# Tuning a nanobody against a bacterial PH domain protein

The starting design is a nanobody that rests its CDR2 and CDR3 loops against a PH (pleckstrin homology) domain-containing protein from Actinocrispum wychmicini.

Target sequence: MLGDVVLGTILLIVILSRRSYHASGPLVIDADGIRWNTGGHDRGIRWDSVQRVRLTGSGIGARIIVWYQPGITPPKPTRRGPYDSYVLLQPAALFGRGPYQPVNEHVRQALAAFAGDKYTQ

Starting nanobody: QVQLQESGGGLVQTGGSLRLSCKASGRTSSIKNMAWSRQAPGKQREFVASISRSDGLAYYSGSVKGRFTVSRDNAKETVYLQMNDLKPEDSAVYYCAASTKFLLSRDLSEYEYWGRGTQVTVSS

Modelled complex:
């Protein structure tokens, strides 16, 4: 039972990864980092450029925020978050299914699986 | 099938400034990231700075942070390195590099295309 839940989470991350590869606006969180598409523009960051990462907020307004490693200059335009963080993206906004599609638990599970000690809830 | 050409090198006194340019030509639509490296005589080539073509995310080595700025002009297929407060230890041949890999890297082995370099000499 627990193994099925873990495998289901990994499969959902892989399915999201394939949809993000084949569709505009997808989000991939994997061993290399975070990749997403905004308005047809591919974006991404490697874990070695991230000091800390959080999913903050709730519902459709939840945001992935990051603290960059030293020597990193954030992309422009910059979007600041709390406690000197930067807003990376809003997961719900990337999926073209409407404002109420819940992806936050899948994001938390993917961050827990791949971000290592850079992620705490 | 990407060619990179650096320009803007020269001789400058300590504390001076230079701006390097790197123009990409050929099949540039596949290029995701560009970087600057340098090699002084008798030393290994070292990473200086890199920049994402898509959003301007940039990395700097510790030795140049705060003094050098990498920037891009995608319409001209060009990246720049603005070098301020130059020191004798900045003297090197500066090379431009480009990568088709999606994620921006500080690892020079991730860069497939390389220019011929431009000399920067900082005198005391």
């Amino acid at each position: 039972m627990l193994g099925d839940v873990v495998l289901g989470t990994i499969l959902l991350i892989v399915i999201l990864s394939r949809r993000s590869y084949h569709a505009s606006g997808p989000l991939v969180i994997d061993a290399d980092g975070i990749r997403w598409n905004t308005g047809g523009h591919d974006r991404g960051i490697r874990w070695d450029s991230v000091q800390r990462v959080r999913l903050t907020g709730s519902g459709i307004g939840a945001r992935i925020i990051v603290w960059y490693q030293p020597g990193i200059t954030p992309p422009k335009p910059t979007r600041r978050g709390p406690y000197d963080s930067y807003v990376l993206l809003q997961p719900a906004a990337l999926f073209g299914r409407g404002p109420y599609q819940p992806v936050n638990e899948h994001v938390r599970q993917a961050l827990a699986a791949f971000a290592g000690d850079k992620y705490t809830q | 099938q990407v060619q990179l050409q650096e320009s803007g090198g020269g001789l400058v006194q300590t504390g001076g400034s230079l701006r390097l340019s790197c123009k990409a030509s050929g099949r540039t639509s596949s290029i995701k990231n560009m970087a600057w490296s340098r090699q002084a005589p008798g030393k290994q080539r070292e990473f200086v700075a890199s920049i994402s073509r898509s959003d301007g995310l940039a990395y700097y080595s510790g030795s140049v942070k705060g003094r050098f700025t990498v920037s891009r002009d995608n319409a001209k297929e060009t990246v720049y390195l603005q070098m301020n407060d130059l020191k004798p230890e900045d003297s090197a041949v500066y090379y431009c590099a480009a990568s088709t890999k999606f994620l921006l890297s500080r690892d020079l082995s991730e860069y497939e295309y390389w220019g011929r370099g431009t000399q920067v000499t900082v005198s005391s």

Numbering is sequential along each chain, not by an antibody scheme. CDR3 lays Phe102 and Leu103 across the target strands bearing Arg35 and Asp42 to Arg46. CDR2 and the adjoining framework follow the target's Gly71 to Lys76 loop, hydrogen bonding backbone to backbone. All structures and effects described here come from computation, not experiment.

## 1. Asp55Tyr/Ala58His/Tyr59Asn

Binder Asp55 forms a salt bridge with target Arg43, while Ala58 bonds to the target's Thr73 backbone and Tyr59 leans on its Ile72. What happens when all three change?

The candidate comes out behind in the prediction, so the starting design remains the template for further changes. No reliable pose emerges. Losing the salt bridge may matter, but the three effects cannot be separated.

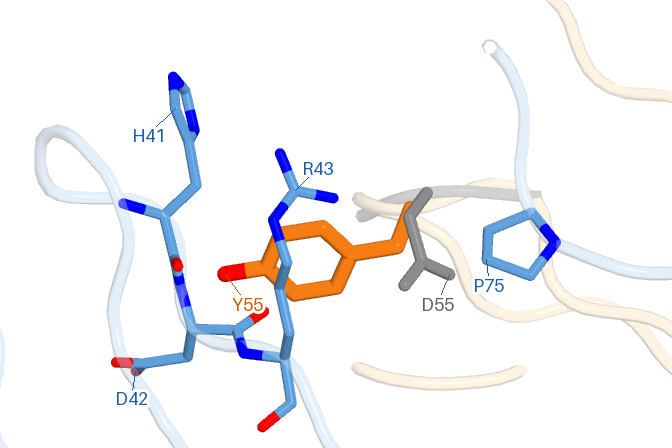
Asp55Tyr overlaid on the earlier pose, with the old side chain gray, the new one orange, and target His41, Asp42, Arg43 and Pro75 blue. The close-ups each come from a single predicted structure, whose polar contacts are dashed; a bond that most other predictions lack is treated as absent in the text.

## 2. Phe102Trp

Binder Phe102 lies against target Arg35, Asp42, Arg43 and Gly44. How does a larger aromatic fare here?

The modelled interaction gets much stronger, and this candidate becomes the template. Trp102 rests on target Arg35 and Asp42, and binder Lys32 gains a salt bridge to that aspartate. The broad indole may cover these side chains better than a phenyl ring does.

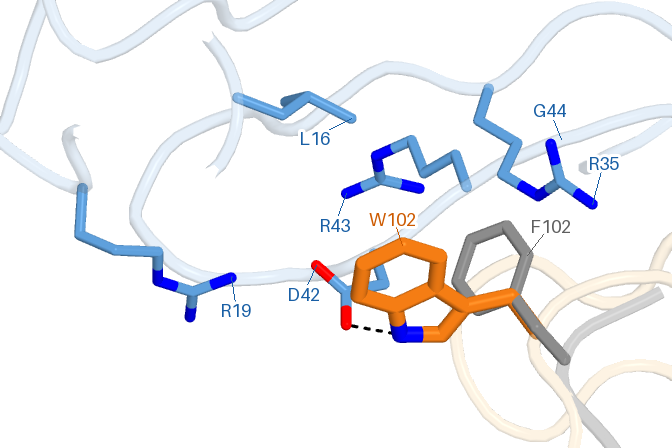
Phe102Trp beside target Arg35, Asp42, Arg43 and Gly44.

## 3. Ser105Val/Arg106Glu

Binder Ser105 grazes target Arg46, and binder Arg106 holds target Asp48 by a salt bridge and a hydrogen bond to its backbone. What do valine and glutamate do in their places?

The pair is predicted to weaken binding greatly and is dropped. The pose is uncertain, though repulsion between the new glutamate and target Asp48 could contribute.

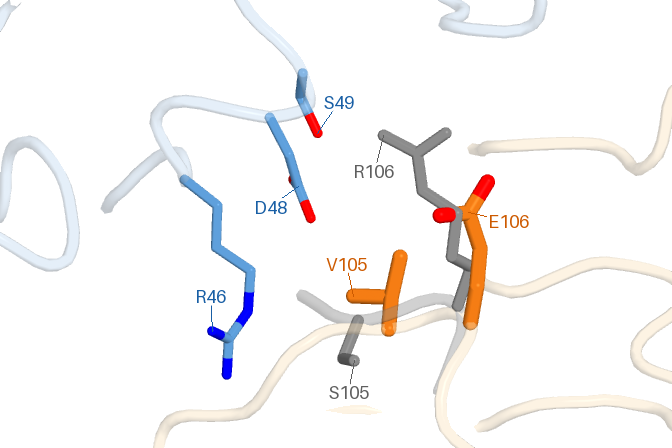
Ser105Val/Arg106Glu overlaid on the earlier pose, near target Arg46, Asp48 and Ser49.

## 4. Leu57Phe/Leu104Pro

In the template, Leu57 nestles against target Ile45 and Pro75, while Leu104 only brushes target Arg46. What follows if they become phenylalanine and proline?

This candidate falls far behind in the prediction, with no dependable placement. The ring may crowd the target, or proline may distort CDR3.

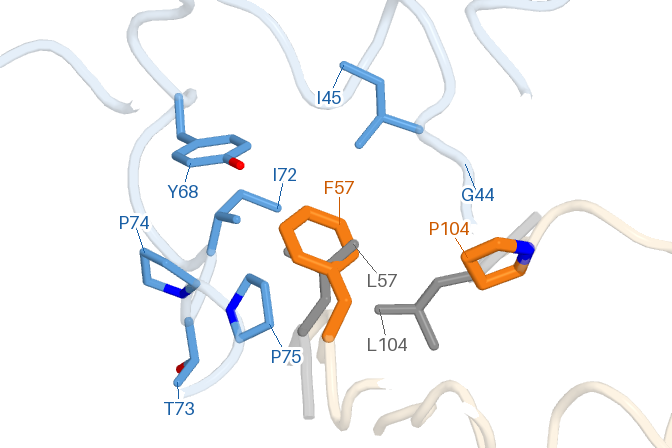
Leu57Phe/Leu104Pro with target Ile45, Tyr68, Pro74 and Pro75.

## 5. Leu57Ser/Trp102Phe

Binder Leu57 touches target Ile45 and Pro75, and binder Trp102 covers target Arg35 and Asp42. How does the complex respond to shrinking both?

The changes are predicted to destabilize it severely, and the template stays. No clear pose is found. Both remove nonpolar surface, and one undoes the earlier tryptophan gain, so the serine's own effect is unknown.

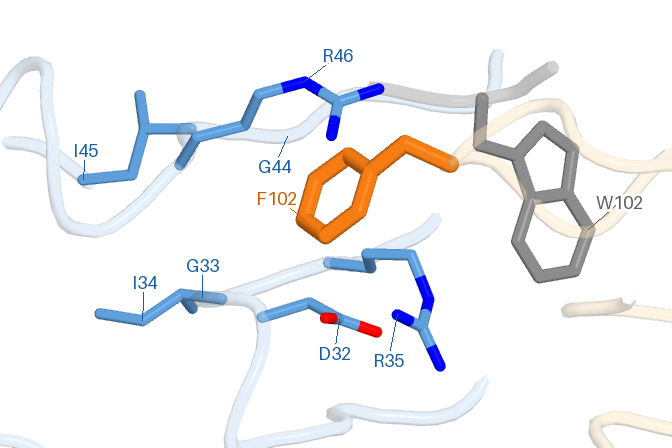
Trp102Phe with target Asp32, Arg35, Gly44, Ile45 and Arg46.

## 6. Lys32Arg/Ser54Ala

Target Asp42 pairs with binder Lys32 and accepts a hydrogen bond at its backbone from binder Ser54. What comes of arginine and alanine at these positions?

Together they are predicted to strengthen binding, and both enter the template. Arg32 keeps the salt bridge and also lies against target Asp42, while Ala54 loses the hydrogen bond and makes only glancing contact. Arginine's flat guanidinium group may fit the aspartate better, although neither change is tested alone.

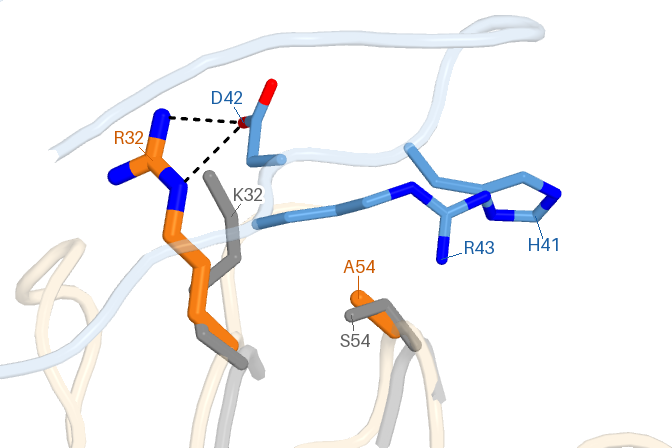
Lys32Arg/Ser54Ala beside target His41, Asp42 and Arg43.

## 7. Trp102Ala

Besides covering target Arg35 and Asp42, binder Trp102 now hydrogen bonds to the backbone of target Arg43. What if its side chain is cut to a methyl group?

The modelled interaction gets much weaker, so tryptophan stays. The candidate has no settled pose, which suggests that the large ring anchors CDR3.

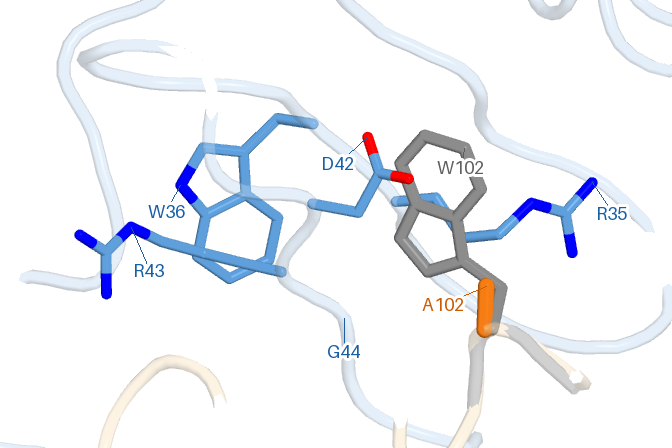
Trp102Ala with target Arg35, Trp36, Asp42, Arg43 and Gly44.

## 8. Ser105Phe

Binder Ser105 hardly reaches target Arg46. What does a bulky ring bring to this spot?

It is predicted to be strongly deleterious and is not kept. Without a trustworthy pose, contacts cannot explain why, but the loop may lack room for it.

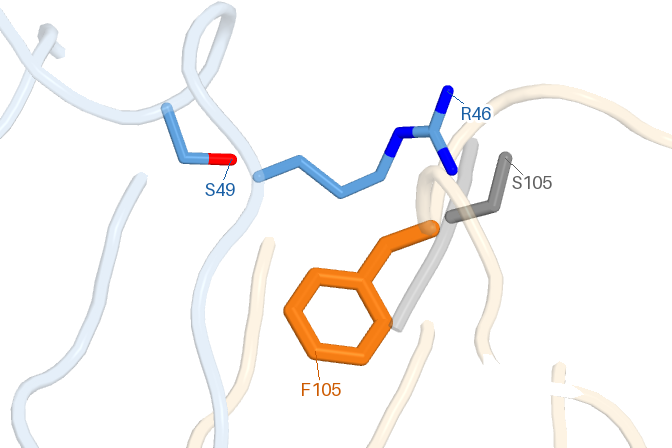
Ser105Phe overlaid on the earlier pose, near target Arg46 and Ser49.

## 9. Asp55Ser/Ala58Gly

Binder Asp55 pairs with the target's Arg43, touches its Pro75 and bonds to its Lys76 backbone; binder Ala58 bonds to target Thr73. How do two smaller residues compare?

They come out far behind the template in the prediction, leaving the pose unresolved. Serine cannot supply the negative charge, and glycine may loosen the backbone.

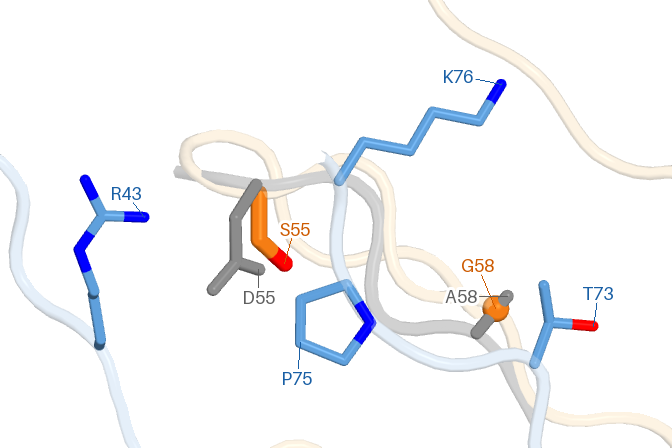
Asp55Ser/Ala58Gly overlaid on the earlier pose, with target Arg43, Thr73, Pro75 and Lys76.

## 10. Tyr59Phe

Binder Tyr59 leans on target Ile72. Does its hydroxyl matter?

Removing it is predicted to be neutral, and the template keeps tyrosine. Phe59 still meets target Ile72 and also touches Gly71, so the hydroxyl seems dispensable.

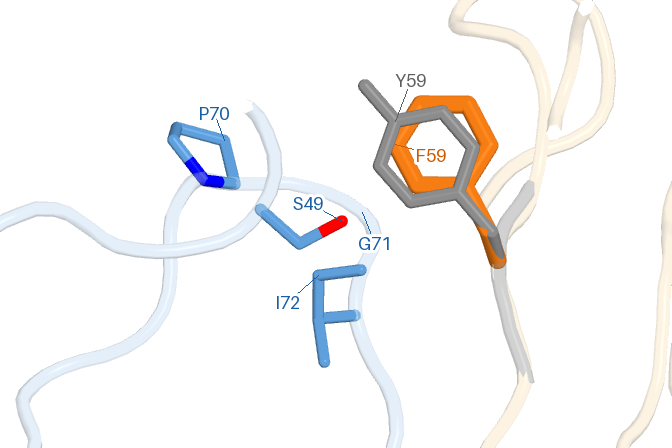
Tyr59Phe beside target Ser49, Pro70, Gly71 and Ile72.

## 11. Ala58Ser/Tyr59Asn/Glu112Asp

Binder Ala58 and Tyr59 meet target Thr73 and Ile72, whereas binder Glu112 has no lasting contact. What is the effect of changing the three together?

The modelled interaction is about as strong as before, and the template is unchanged. Ser58 and Asn59 preserve the old contacts, binder Leu57 reaches target Pro74, and binder Lys65 bonds to the backbone of target Pro70. Position 59 apparently needs no ring, and added contacts do not guarantee a gain.

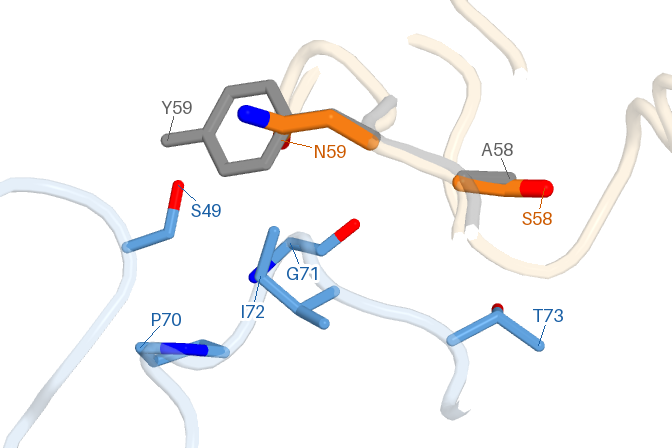
Ala58Ser/Tyr59Asn with target Pro70, Gly71, Ile72 and Thr73.

## 12. Asp55Asn/Tyr59Phe

Binder Asp55 pairs with target Arg43, and binder Tyr59 rests on target Ile72. What happens when each gives way to a residue of similar shape?

The candidate is predicted to destabilize the complex sharply and is set aside, with no convincing pose. Since Tyr59Phe alone is neutral, Asp55Asn is the likely cause, probably because an amide cannot form the salt bridge.

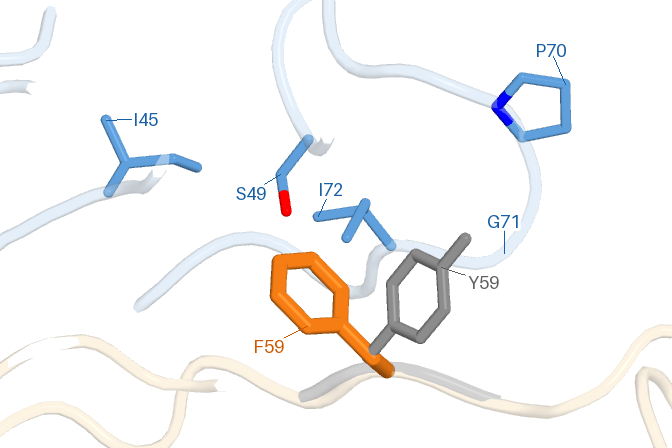
Tyr59Phe overlaid on the earlier pose, near target Ile45, Ser49, Gly71 and Ile72.

## 13. Tyr59Arg

How does a positive charge fare in place of binder Tyr59, which sits on target Ile72?

Predicted binding weakens greatly, and the change is dropped. Arg59 forms a salt bridge with the target's Asp48 and a hydrogen bond with its Ser49, while binder Trp102 gains contact with target Arg43. However, the new arginine leaves target Ile72 and approaches target Arg46, so lost packing and charge repulsion probably outweigh the new bonds.

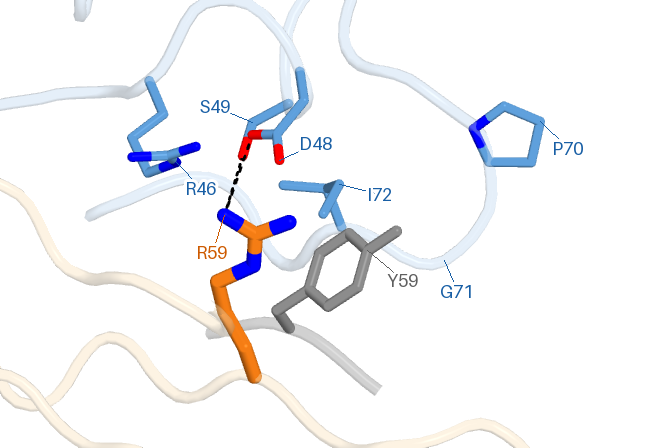
Tyr59Arg with target Arg46, Asp48, Ser49 and Ile72.

## 14. Met34Ser/Ala58Ser/Tyr59Asn

Binder Met34 has no persistent target contact, while Ala58 and Tyr59 meet target Thr73 and Ile72. Where do two serines and an asparagine leave the design?

It comes out ahead in the prediction and becomes the template. The contacts kept and gained match those of candidate 11, which has Glu112Asp instead of Met34Ser. That points to an indirect benefit from Ser34, or a cost of Asp112, which the contacts do not explain.

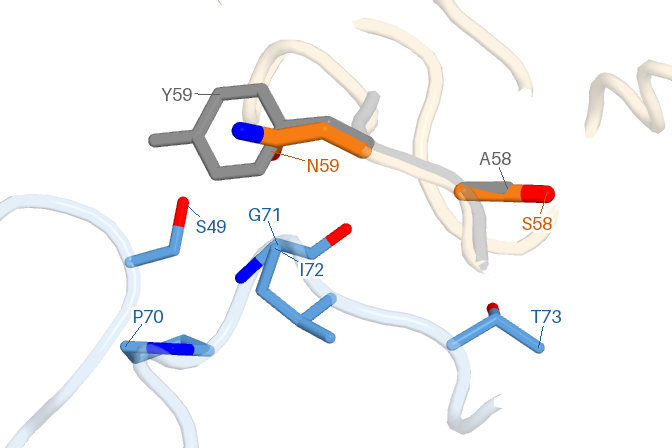
Ala58Ser/Tyr59Asn beside target Ser49 and Pro70 to Thr73.

## 15. Ser58Thr

Binder Ser58 bonds backbone to backbone with target Thr73. What difference does an extra methyl group make?

The change is predicted to be highly deleterious, so serine stays. No reliable pose results. Since alanine and serine both fit, threonine's branching may disturb the backbone pairing.

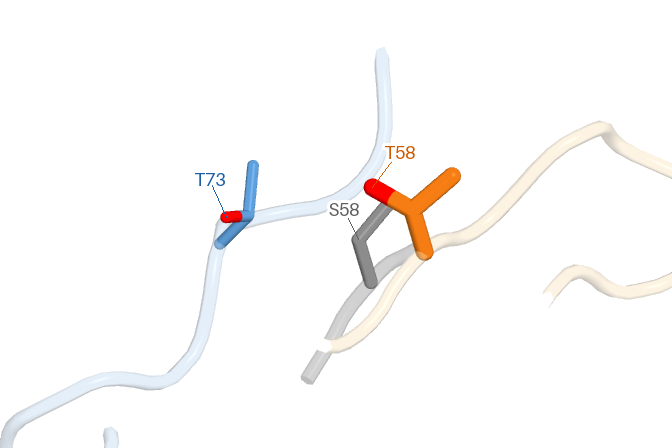
Ser58Thr beside target Thr73.

## What the target wants

Candidate 14 is the best design, far ahead of the start in the prediction. It carries Lys32Arg/Met34Ser/Ser54Ala/Ala58Ser/Tyr59Asn/Phe102Trp.

Final nanobody: QVQLQESGGGLVQTGGSLRLSCKASGRTSSIRNSAWSRQAPGKQREFVASISRADGLSNYSGSVKGRFTVSRDNAKETVYLQMNDLKPEDSAVYYCAASTKWLLSRDLSEYEYWGRGTQVTVSS

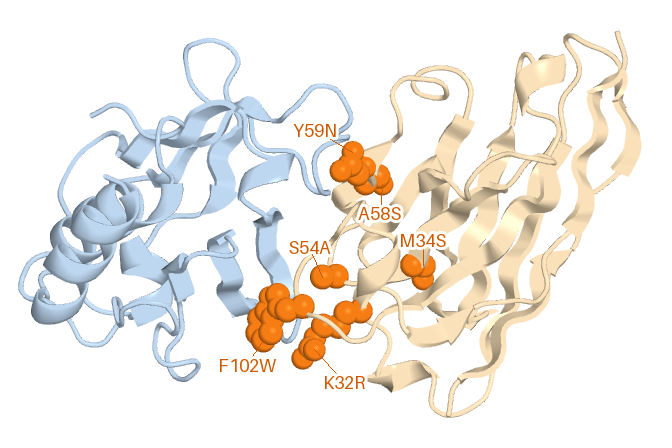
The final complex, with the target pale blue, the binder pale orange and side chains that differ from the start as orange spheres.

On the target's strands, the predictions favor binder Trp102 over target Arg35 and Asp42, with the unchanged Leu103 packed alongside. They also favor two charge pairs: binder Arg32 with target Asp42, and binder Asp55 with target Arg43.

Along the target's loop, they favor backbone hydrogen bonds from binder positions 55, 58 and 60, with leucine at 57 and alanine or serine at 58. Position 59 accepts tyrosine, phenylalanine or asparagine against target Ile72.

In the binder, the predictions argue against shrinking 102, neutralizing 55, branching at 58, bulk at 105 and positive charge at 59. Proline at 104 and glutamate at 106 are also suspect, though each appears only alongside another change.